Side-chain changes in a nanobody designed against a Kangiella LigA domain protein

The target was an extradiol ring-cleavage dioxygenase LigAB LigA subunit domain-containing protein from Kangiella, possibly just one domain of it: MSTLNKFLTELGTNAKLLEDYKAEPVATMKAAGLNSDEIDAVQHANIAKVKELIGDGGEYPVVVHNVKEHNL

The starting binder was a 126-residue nanobody: QVQLVESGGGPVEAGGSLRLSCAASGRTDDLFAMAWFRQAPGKEREFLSVLRWIVGITSIADSVKGRFTMSRDPAKITVYLQMNGLKPEDTAVYYCAALRGGGGGDTPSEEEYADWGQGTQVTVSS

A model of the two together, with the target as the first chain:
Amino acid sequence: MSTLNKFLTELGTNAKLLEDYKAEPVATMKAAGLNSDEIDAVQHANIAKVKELIGDGGEYPVVVHNVKEHNL
Amino acid sequence: QVQLVESGGGPVEAGGSLRLSCAASGRTDDLFAMAWFRQAPGKEREFLSVLRWIVGITSIADSVKGRFTMSRDPAKITVYLQMNGLKPEDTAVYYCAALRGGGGGDTPSEEEYADWGQGTQVTVSS
């Protein structure tokens, strides 16, 4: 599983990572080990490049990862 | 341009639930965010929720937090608004909006959305 796929998946289950990402997206992605190509693809909404960077056998993560609302 | 088609609106009794859908088509190769807004008669349009497409992160307005949730189906390029515990004050036309390309914030302002659906009416009776 690619670093990008792991990061996108973890955003859906890790409330602290999600909070960090919302506050400082680029810094959070760098700290998670994403390279400049991966960060650029996410920041510029390059969906095709994200799919490519995840790899041929990987599916684009399909589940809304922000399922927790505050106060629940 | 992104073509947006809302569906799922209609009449519902207070306390009931509805799920709105918004299917996106056209230029979706750089879809950044999709959002739900609503407009009640005589009122300004109100932001409800936004979903950042690639990362899947959602944000929801305090006024509907706990009752409304946003989700997506990436294969269909479709977002949903699940509305529970509906009240008469939720009566409005509900709009879907889309923003393409980079540079948007986590919660883009209403003016940043370039493409809008025609809306779907939700009418909540007491």
């Amino acid at each position: 599983m690619s670093t990008l796929n792991k990061f996108l998946t973890e955003l859906g289950t890790n409330a602290k990572l999600l909070e960090d990402y919302k506050a400082e997206p680029v810094a959070t992605m760098k700290a998670a080990g994403l390279n400049s190509d991966e960060i650029d693809a996410v920041q510029h909404a390059n969906i095709a490049k994200v799919k490519e960077l995840i790899g041929d056998g990987g599916e684009y993560p399909v589940v809304v990862h922000n399922v927790k609302e505050h106060n629940l | 341009q992104v073509q947006l088609v809302e569906s799922g609106g209609g009449p519902v009794e207070a306390g009931g639930s509805l799920r709105l859908s918004c299917a996106a088509s056209g230029r979706t190769d750089d879809l950044f965010a999709m959002a739900w807004f609503r407009q009640a008669p005589g009122k300004e349009r109100e932001f409800l929720s936004v979903l950042r497409w690639i990362v899947g992160i959602t944000s929801i307005a305090d006024s509907v937090k706990g009752r409304f949730t946003m989700s997506r189906d990436p294969a269909k390029i479709t977002v949903y608004l699940q509305m529970n515990g509906l009240k008469p004050e939720d009566t409005a036309v509900y709009y879907c909006a889309a923003l393409r390309g980079g540079g948007g914030g986590d919660t883009p302002s209403e003016e940043e959305y370039a493409d809008w659906g025609q809306g779907t009416q939700v009418t909540v009776s007491s």

The site included a helical surface around target Leu8, Leu11 and Tyr21, a patch from Val42 to Val50, and the loop running from Tyr60 to Leu72. The binder approached mainly through CDR2, with help from CDR1, CDR3 and the framework. Numbering is sequential along each chain, not by an antibody scheme. All structures and binding effects here were computed, not measured. Each step modified the parent, meaning the best design so far.

Step 1 was Asp30Phe/Ser59Gly/Pro108Asp. Asp30 in CDR1 had grazed target Ala45 and Ile47, Ser59 in CDR2 had hydrogen-bonded to target Lys22, and Pro108 in CDR3 had no stable contact. The combination was predicted to improve binding and became the parent. Phe30 lay against target Ala45 and Asn46, with a backbone hydrogen bond to Ala45, and Asp108 hydrogen-bonded to target His70. Contacts with target Lys22 gave way to contacts along the target's loop. That exchange may explain the gain, though no substitution could be credited alone.

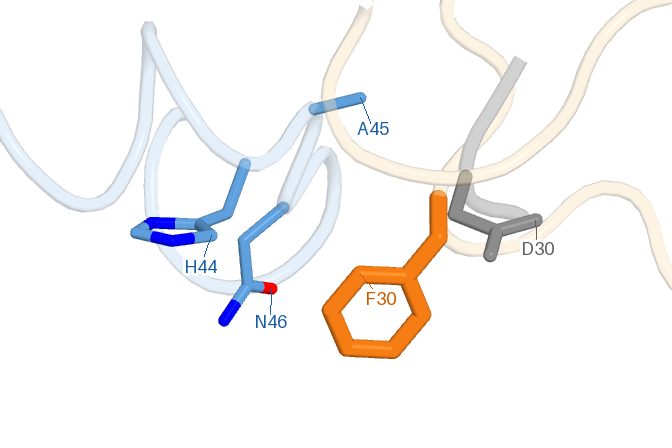
Asp30Phe beside target His44, Ala45 and Asn46, with the old side chain gray, the new one orange and target residues blue. Throughout, dashed lines are the polar contacts of just the one model drawn; some don't hold up in repeat predictions, and the text doesn't count them.

Step 2 tried Phe30Gly/Thr58Pro/Asp108Glu. Phe30 and Asp108 held the contacts just described, while Thr58 in CDR2 touched target Val64 and hydrogen-bonded to His65 and Asn66. These changes were predicted to be very harmful, and no reliable complex emerged. Proline lacks both threonine's hydroxyl and a backbone NH, which could have undone the pairing with the target's loop, although the other substitutions may also have mattered.

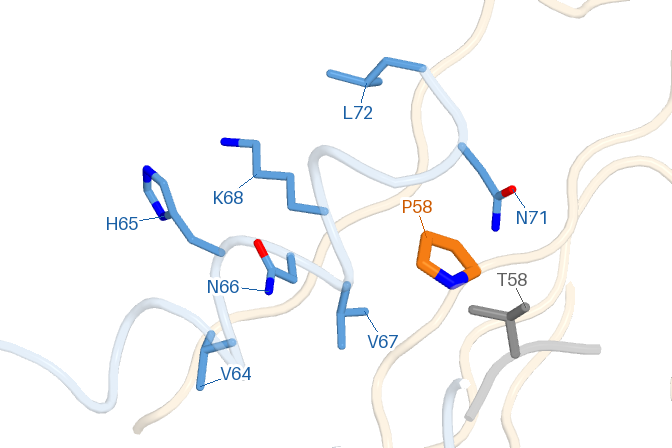
Thr58Pro near target Val64, His65, Asn66 and Val67.

In step 3, Asp106Ser altered a CDR3 residue that only brushed target Asn71. It was predicted to be harmless but no real help, so the parent stayed. Ser106 made no steady contact, and a few contacts with the target's loop disappeared elsewhere. The aspartate apparently contributed little in this parent.

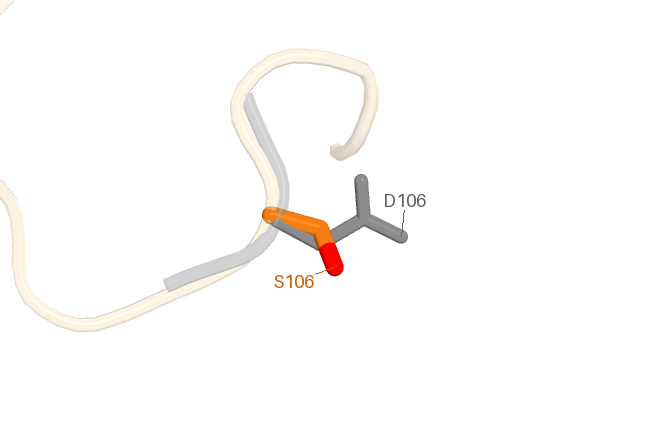
Asp106Ser, with the old binder laid onto the new pose and no target residue close enough to draw.

Step 4 introduced Gly56Arg/Gly101Glu. Gly56 in CDR2 had shared a backbone hydrogen bond with target His65, and Gly101 in CDR3 had skimmed target His44 and Ala45. The pair was predicted to improve binding and was carried forward. Arg56 rested against target Leu8, Tyr60 and Pro61, hydrogen-bonding to Thr9 and the backbones of Leu8 and Pro61. Binder Asp29 also gained a backbone bond to target Ala48. Glu101 found no stable partner, so arginine's reach between helix and loop was the likelier cause.

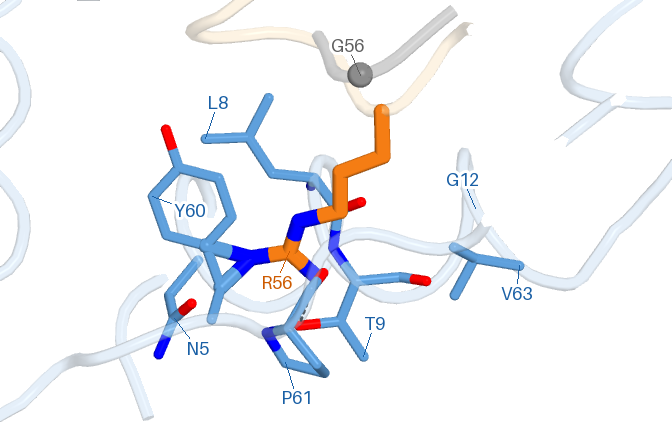
Gly56Arg among target Leu8, Thr9, Tyr60 and Pro61.

Step 5 combined Phe30Ala/Phe32Ile/Asp108Glu. In CDR1, Phe30 now covered target His44, Ala45 and Asn46, and Phe32 touched Ala45; Asp108 no longer had a steady partner. The set was predicted to impair binding severely, leaving no dependable binding mode. Removing both aromatic rings plausibly weakened the hold around target Ala45.

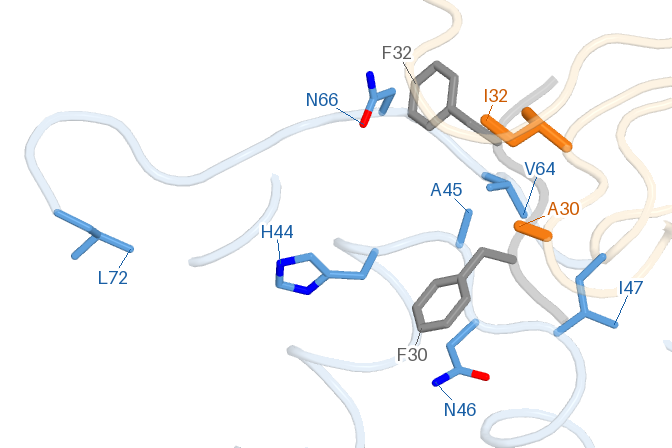
Phe30Ala and Phe32Ile near target His44, Ala45, Asn46 and Ile47.

Step 6 made Phe32Leu alone, replacing a ring that sat against target Ala45. This was predicted to be very harmful. Leu32 still touched that alanine, and binder Glu101 moved against it too, but binder Asp29 and Leu31 lost backbone bonds to target Ala48 and Ala45, and Phe30 left target His44. The ring probably helped hold CDR1 in shape.

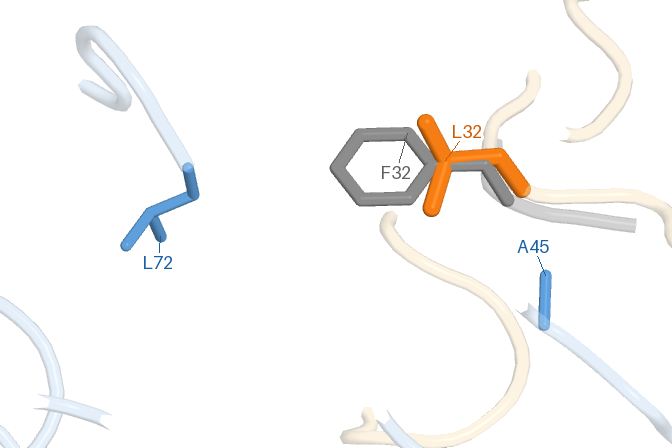
Phe32Leu near target Ala45 and Leu72.

Step 7 was Met34Phe/Arg56Gly/Asp106Leu. Met34 in CDR1 had no regular target contact, Arg56 linked target Leu8 and Thr9 to Pro61, and Asp106 grazed target His70. Together they were predicted to impair binding. Phe34 and Leu106 added no contacts, while Gly56 only brushed target Val63 and His65. Losing the arginine's network was the simplest explanation.

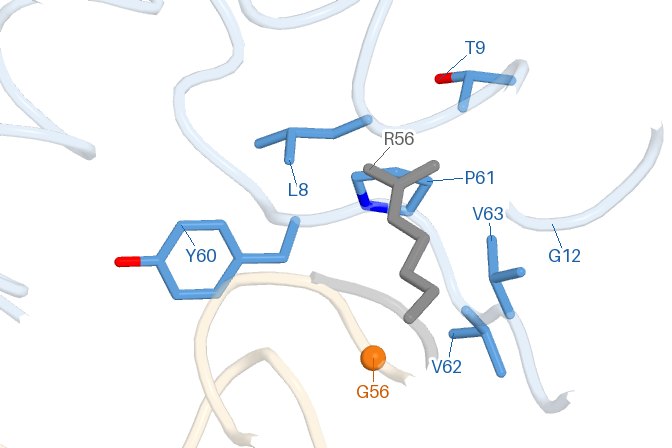
Arg56Gly near target Leu8, Thr9, Tyr60 and Pro61.

Step 8, Arg56Lys/Thr107Trp, changed the same arginine and a CDR3 threonine that hydrogen-bonded to the backbone of target Glu69. The substitutions were predicted to be harmful. Lys56 touched target Gly12 and Pro61, and Trp107 touched target Leu72, but neither kept its predecessor's hydrogen bonds. Positive charge alone may not replace arginine's broad guanidinium group, though the tryptophan could share the blame.

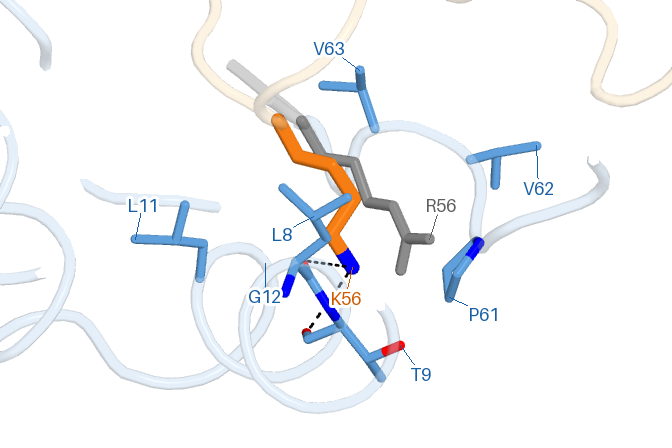
Arg56Lys near target Leu8, Thr9, Gly12 and Pro61.

Step 9 paired two CDR2 substitutions, Ile54Phe/Thr58Lys. Ile54 nestled among target Leu8, Val42, Ala45, Asn46, Ile47 and Val50, while Thr58 lay against target Val64 and bonded to the backbones of His65 and Val67. The pair was predicted to impair binding greatly, and the complex could not be modelled with confidence. Phenylalanine may have overfilled the pocket, or lysine may have disturbed the pairing with the loop.

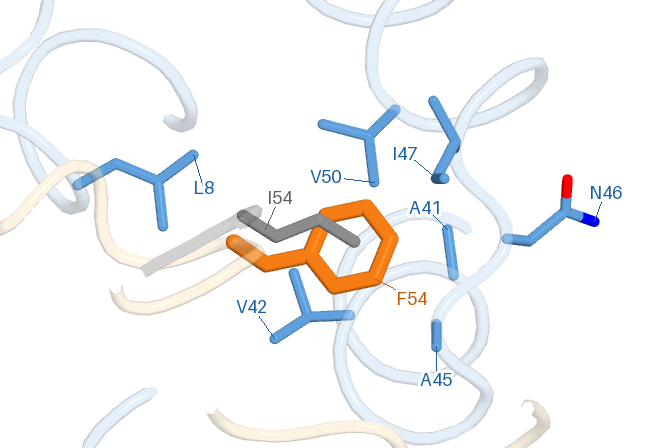
Ile54Phe among target Leu8, Val42, Ala45, Ile47 and Val50.

In step 10 came Phe30Gly/Arg56Gly/Gly105Ser. Phe30 covered target His44 to Asn46, Arg56 reached target Thr9 and Pro61, and Gly105 in CDR3 had no settled contact. This variant was predicted to be very harmful to binding and gave no trustworthy arrangement. Stripping large side chains from separate parts of the interface probably left too little support.

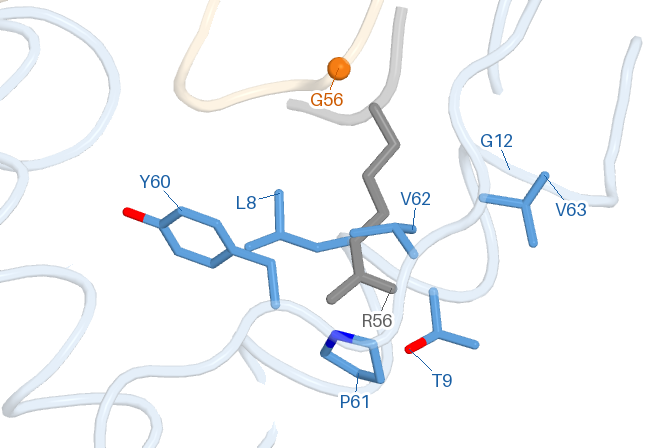
Arg56Gly beside target Leu8, Thr9 and Pro61.

Step 11 applied Arg56Gly/Thr58Ala/Gly59Ser within CDR2. Arg56 spanned the target's helix and loop, Thr58 followed that loop, and Gly59 grazed target His65 and Val67. The changes were predicted to impair binding. The binder shifted, leaving Gly56, Ala58 and Ser59 in only glancing contact with target His65, Val67 and Lys22, respectively. CDR2 had seemingly lost its hold on the loop.

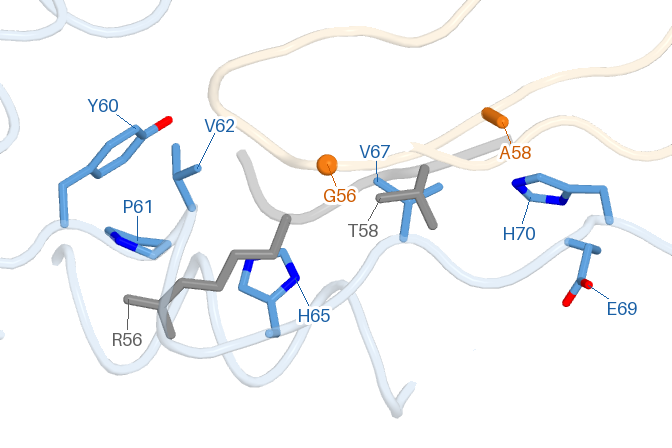
Arg56Gly and Thr58Ala near target Pro61, His65 and Val67.

Step 12 was Trp53Ile, at a CDR2 position lying against target Ile47. It was predicted to be harmful. Ile53 kept that contact, yet the same CDR1 contacts vanished as in step 6. The broad indole ring may have braced CDR1 against the target in a way that a smaller side chain could not.

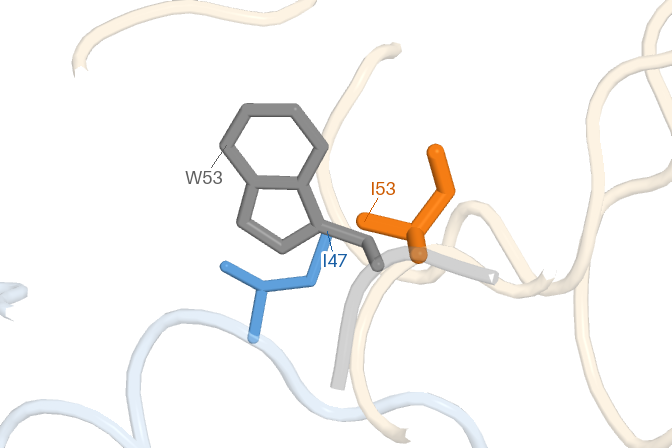
Trp53Ile beside target Ile47.

Step 13 brought together Ile54His/Gly104Met/Asp108Phe. Ile54 occupied the pocket around target Val42, Ile47 and Val50, whereas Gly104 and Asp108 in CDR3 lacked steady partners. The trio was predicted to impair binding drastically, with no credible placement of the binder. A polar ring would suit that largely nonpolar pocket poorly, although the CDR3 changes were not tested separately.

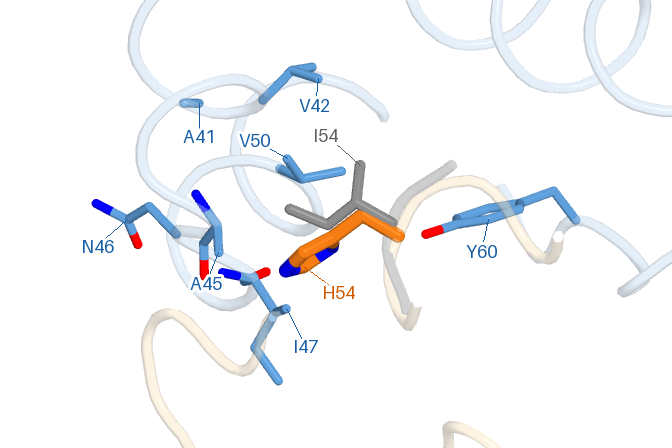
Ile54His near target Val42, Ala45, Ile47 and Val50, with the variant laid onto the earlier design's pose.

Step 14, Leu51Asp, changed a CDR2 residue without a persistent target contact in this parent. It was predicted to be very harmful, and no reliable complex formed. Contacts did not explain this. The position usually faces a nanobody's core, so a charge there may have disrupted the base of CDR2.

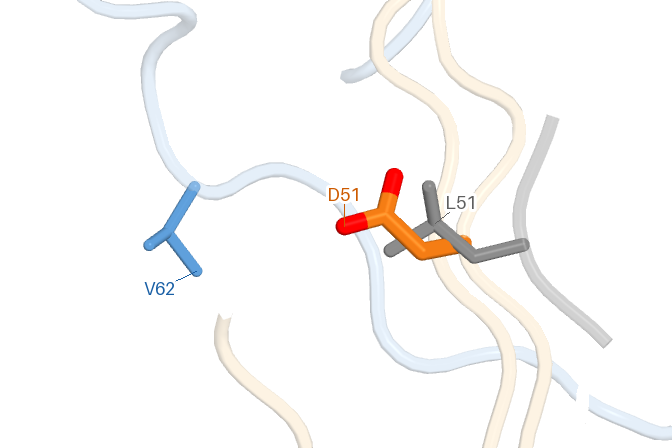
Leu51Asp near target Val62.

Step 15 tried Phe30Leu/Arg100Tyr/Asp108Glu. Phe30 lay across target His44 to Asn46, Arg100 in CDR3 skimmed target Ala45, and Asp108 had no stable contact. These were predicted to impair binding severely, leaving the binder's position uncertain. Leucine may have been a poor stand-in for the flat ring. However, Asp108Glu had also appeared in steps 2 and 5, so its effect could not be separated from that of losing Phe30.

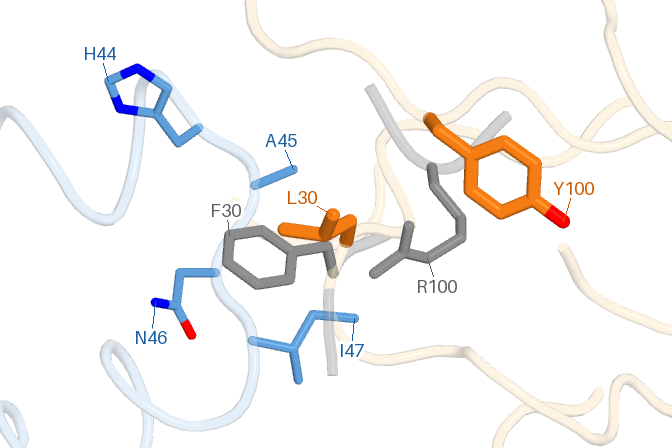
Phe30Leu and Arg100Tyr near target His44, Ala45, Asn46 and Ile47.

Step 16 was Leu31Tyr/Ile57His. Leu31 in CDR1 touched target Ile47 and shared a backbone bond with Ala45; Ile57 in CDR2 sat among target Leu18, Tyr21, Glu69 and Leu72. The pair was predicted to be very harmful and yielded no convincing complex. Both placed polar rings where aliphatic side chains had met hydrophobic surface, and either could have been responsible.

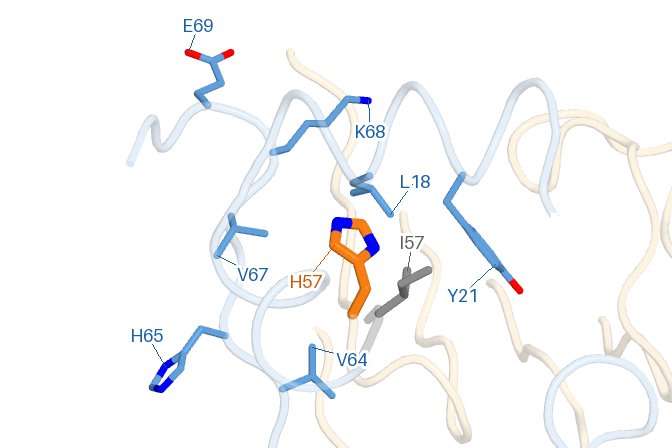
Ile57His near target Leu18, Tyr21, Val67 and Glu69.

Step 17 made Phe32Val, again at the ring resting on target Ala45. The substitution was predicted to impair binding greatly, with no dependable model of the complex. Read alongside Phe32Leu, it suggested that this position needed phenylalanine's size or shape as well as its hydrophobicity.

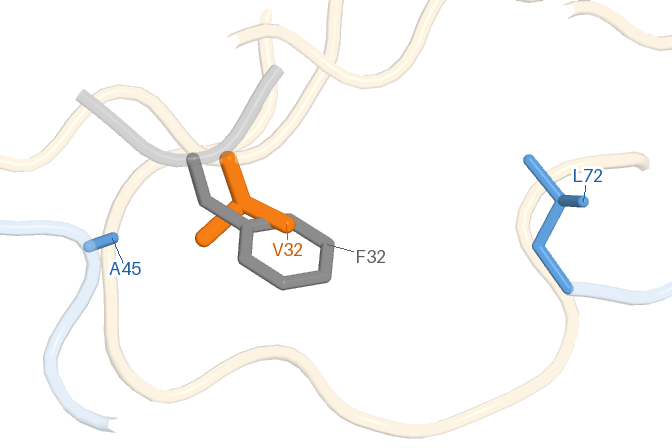
Phe32Val near target Ala45 and Leu72.

In step 18, Arg52Leu replaced a CDR2 residue that only brushed target Tyr21 and Leu72. It was predicted to be harmful. Leu52 had no steady contact, the binder shifted, and binder Asp29 lost its backbone bonds to target Ile47 and Ala48. The arginine perhaps helped orient the binder despite its faint direct contacts.

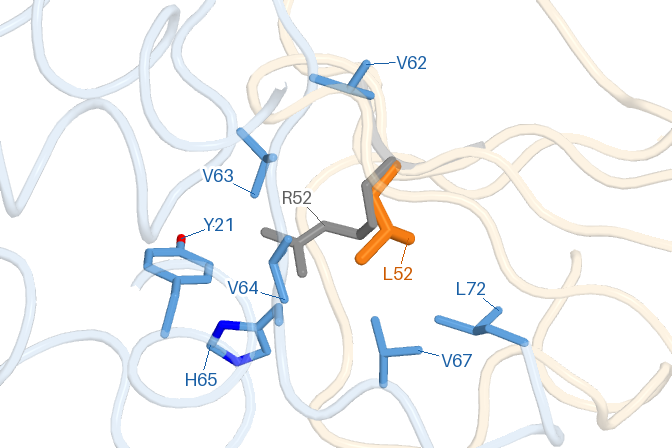
Arg52Leu near target Tyr21, Val64 and Leu72.

Step 19 was Val55Leu, at a CDR2 position facing target Leu11 and Tyr21. It was predicted to improve binding greatly and became the parent. Leu55 kept the same partners, and its extra length probably filled the hydrophobic space better. Nearby, binder Leu51 met target Val64, while binder Arg52 and Arg56 bonded to the backbones of target Leu72 and His65. Binder Arg72 lost its contact with target Val62, and Thr58 lost a bond to target His65.

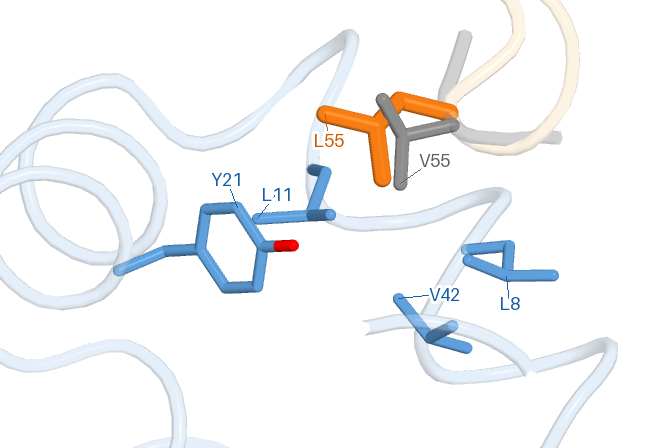
Val55Leu among target Leu8, Leu11, Tyr21 and Val42.

That design was the best overall. It carried Asp30Phe/Val55Leu/Gly56Arg/Ser59Gly/Gly101Glu/Pro108Asp, had a confidently modelled interface and was predicted to bind far better than the start: QVQLVESGGGPVEAGGSLRLSCAASGRTDFLFAMAWFRQAPGKEREFLSVLRWILRITGIADSVKGRFTMSRDPAKITVYLQMNGLKPEDTAVYYCAALREGGGGDTDSEEEYADWGQGTQVTVSS

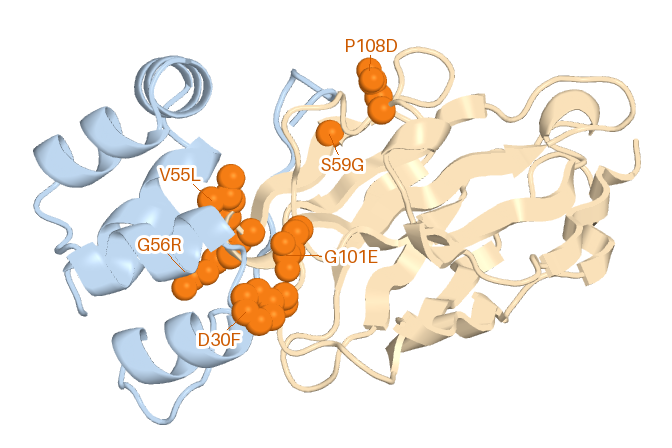
The final complex, with the target pale blue, the binder pale orange and side chains that differ from the start as orange spheres.

The predictions favored a binder centered on CDR2, with aliphatic side chains on the target's hydrophobic surfaces: Ile54 against target Leu8, Val42, Ile47 and Val50, Leu55 against target Leu11 and Tyr21, and Ile57 against target Leu18, Val67 and Leu72. Binder Arg56 supplied a long hydrogen-bond donor for target Asn5 and Thr9, and the small, polar Thr58 paired with target His65 to Val67. Aromatic Phe30, Phe32 and Trp53 suited the target's His44 to Ile47 patch, where CDR1 also made backbone bonds. Binder residues 106 to 108 added polar contacts with target His70 to Leu72, though their individual value was less clear.

Single substitutions argued against shrinking binder Phe32 or Trp53, putting aspartate at 51, or exchanging Arg52 for leucine. Less directly, because other changes accompanied them, the predictions disfavored replacing binder Phe30, Arg56 or Thr58, and placing rings at 31, 54 or 57.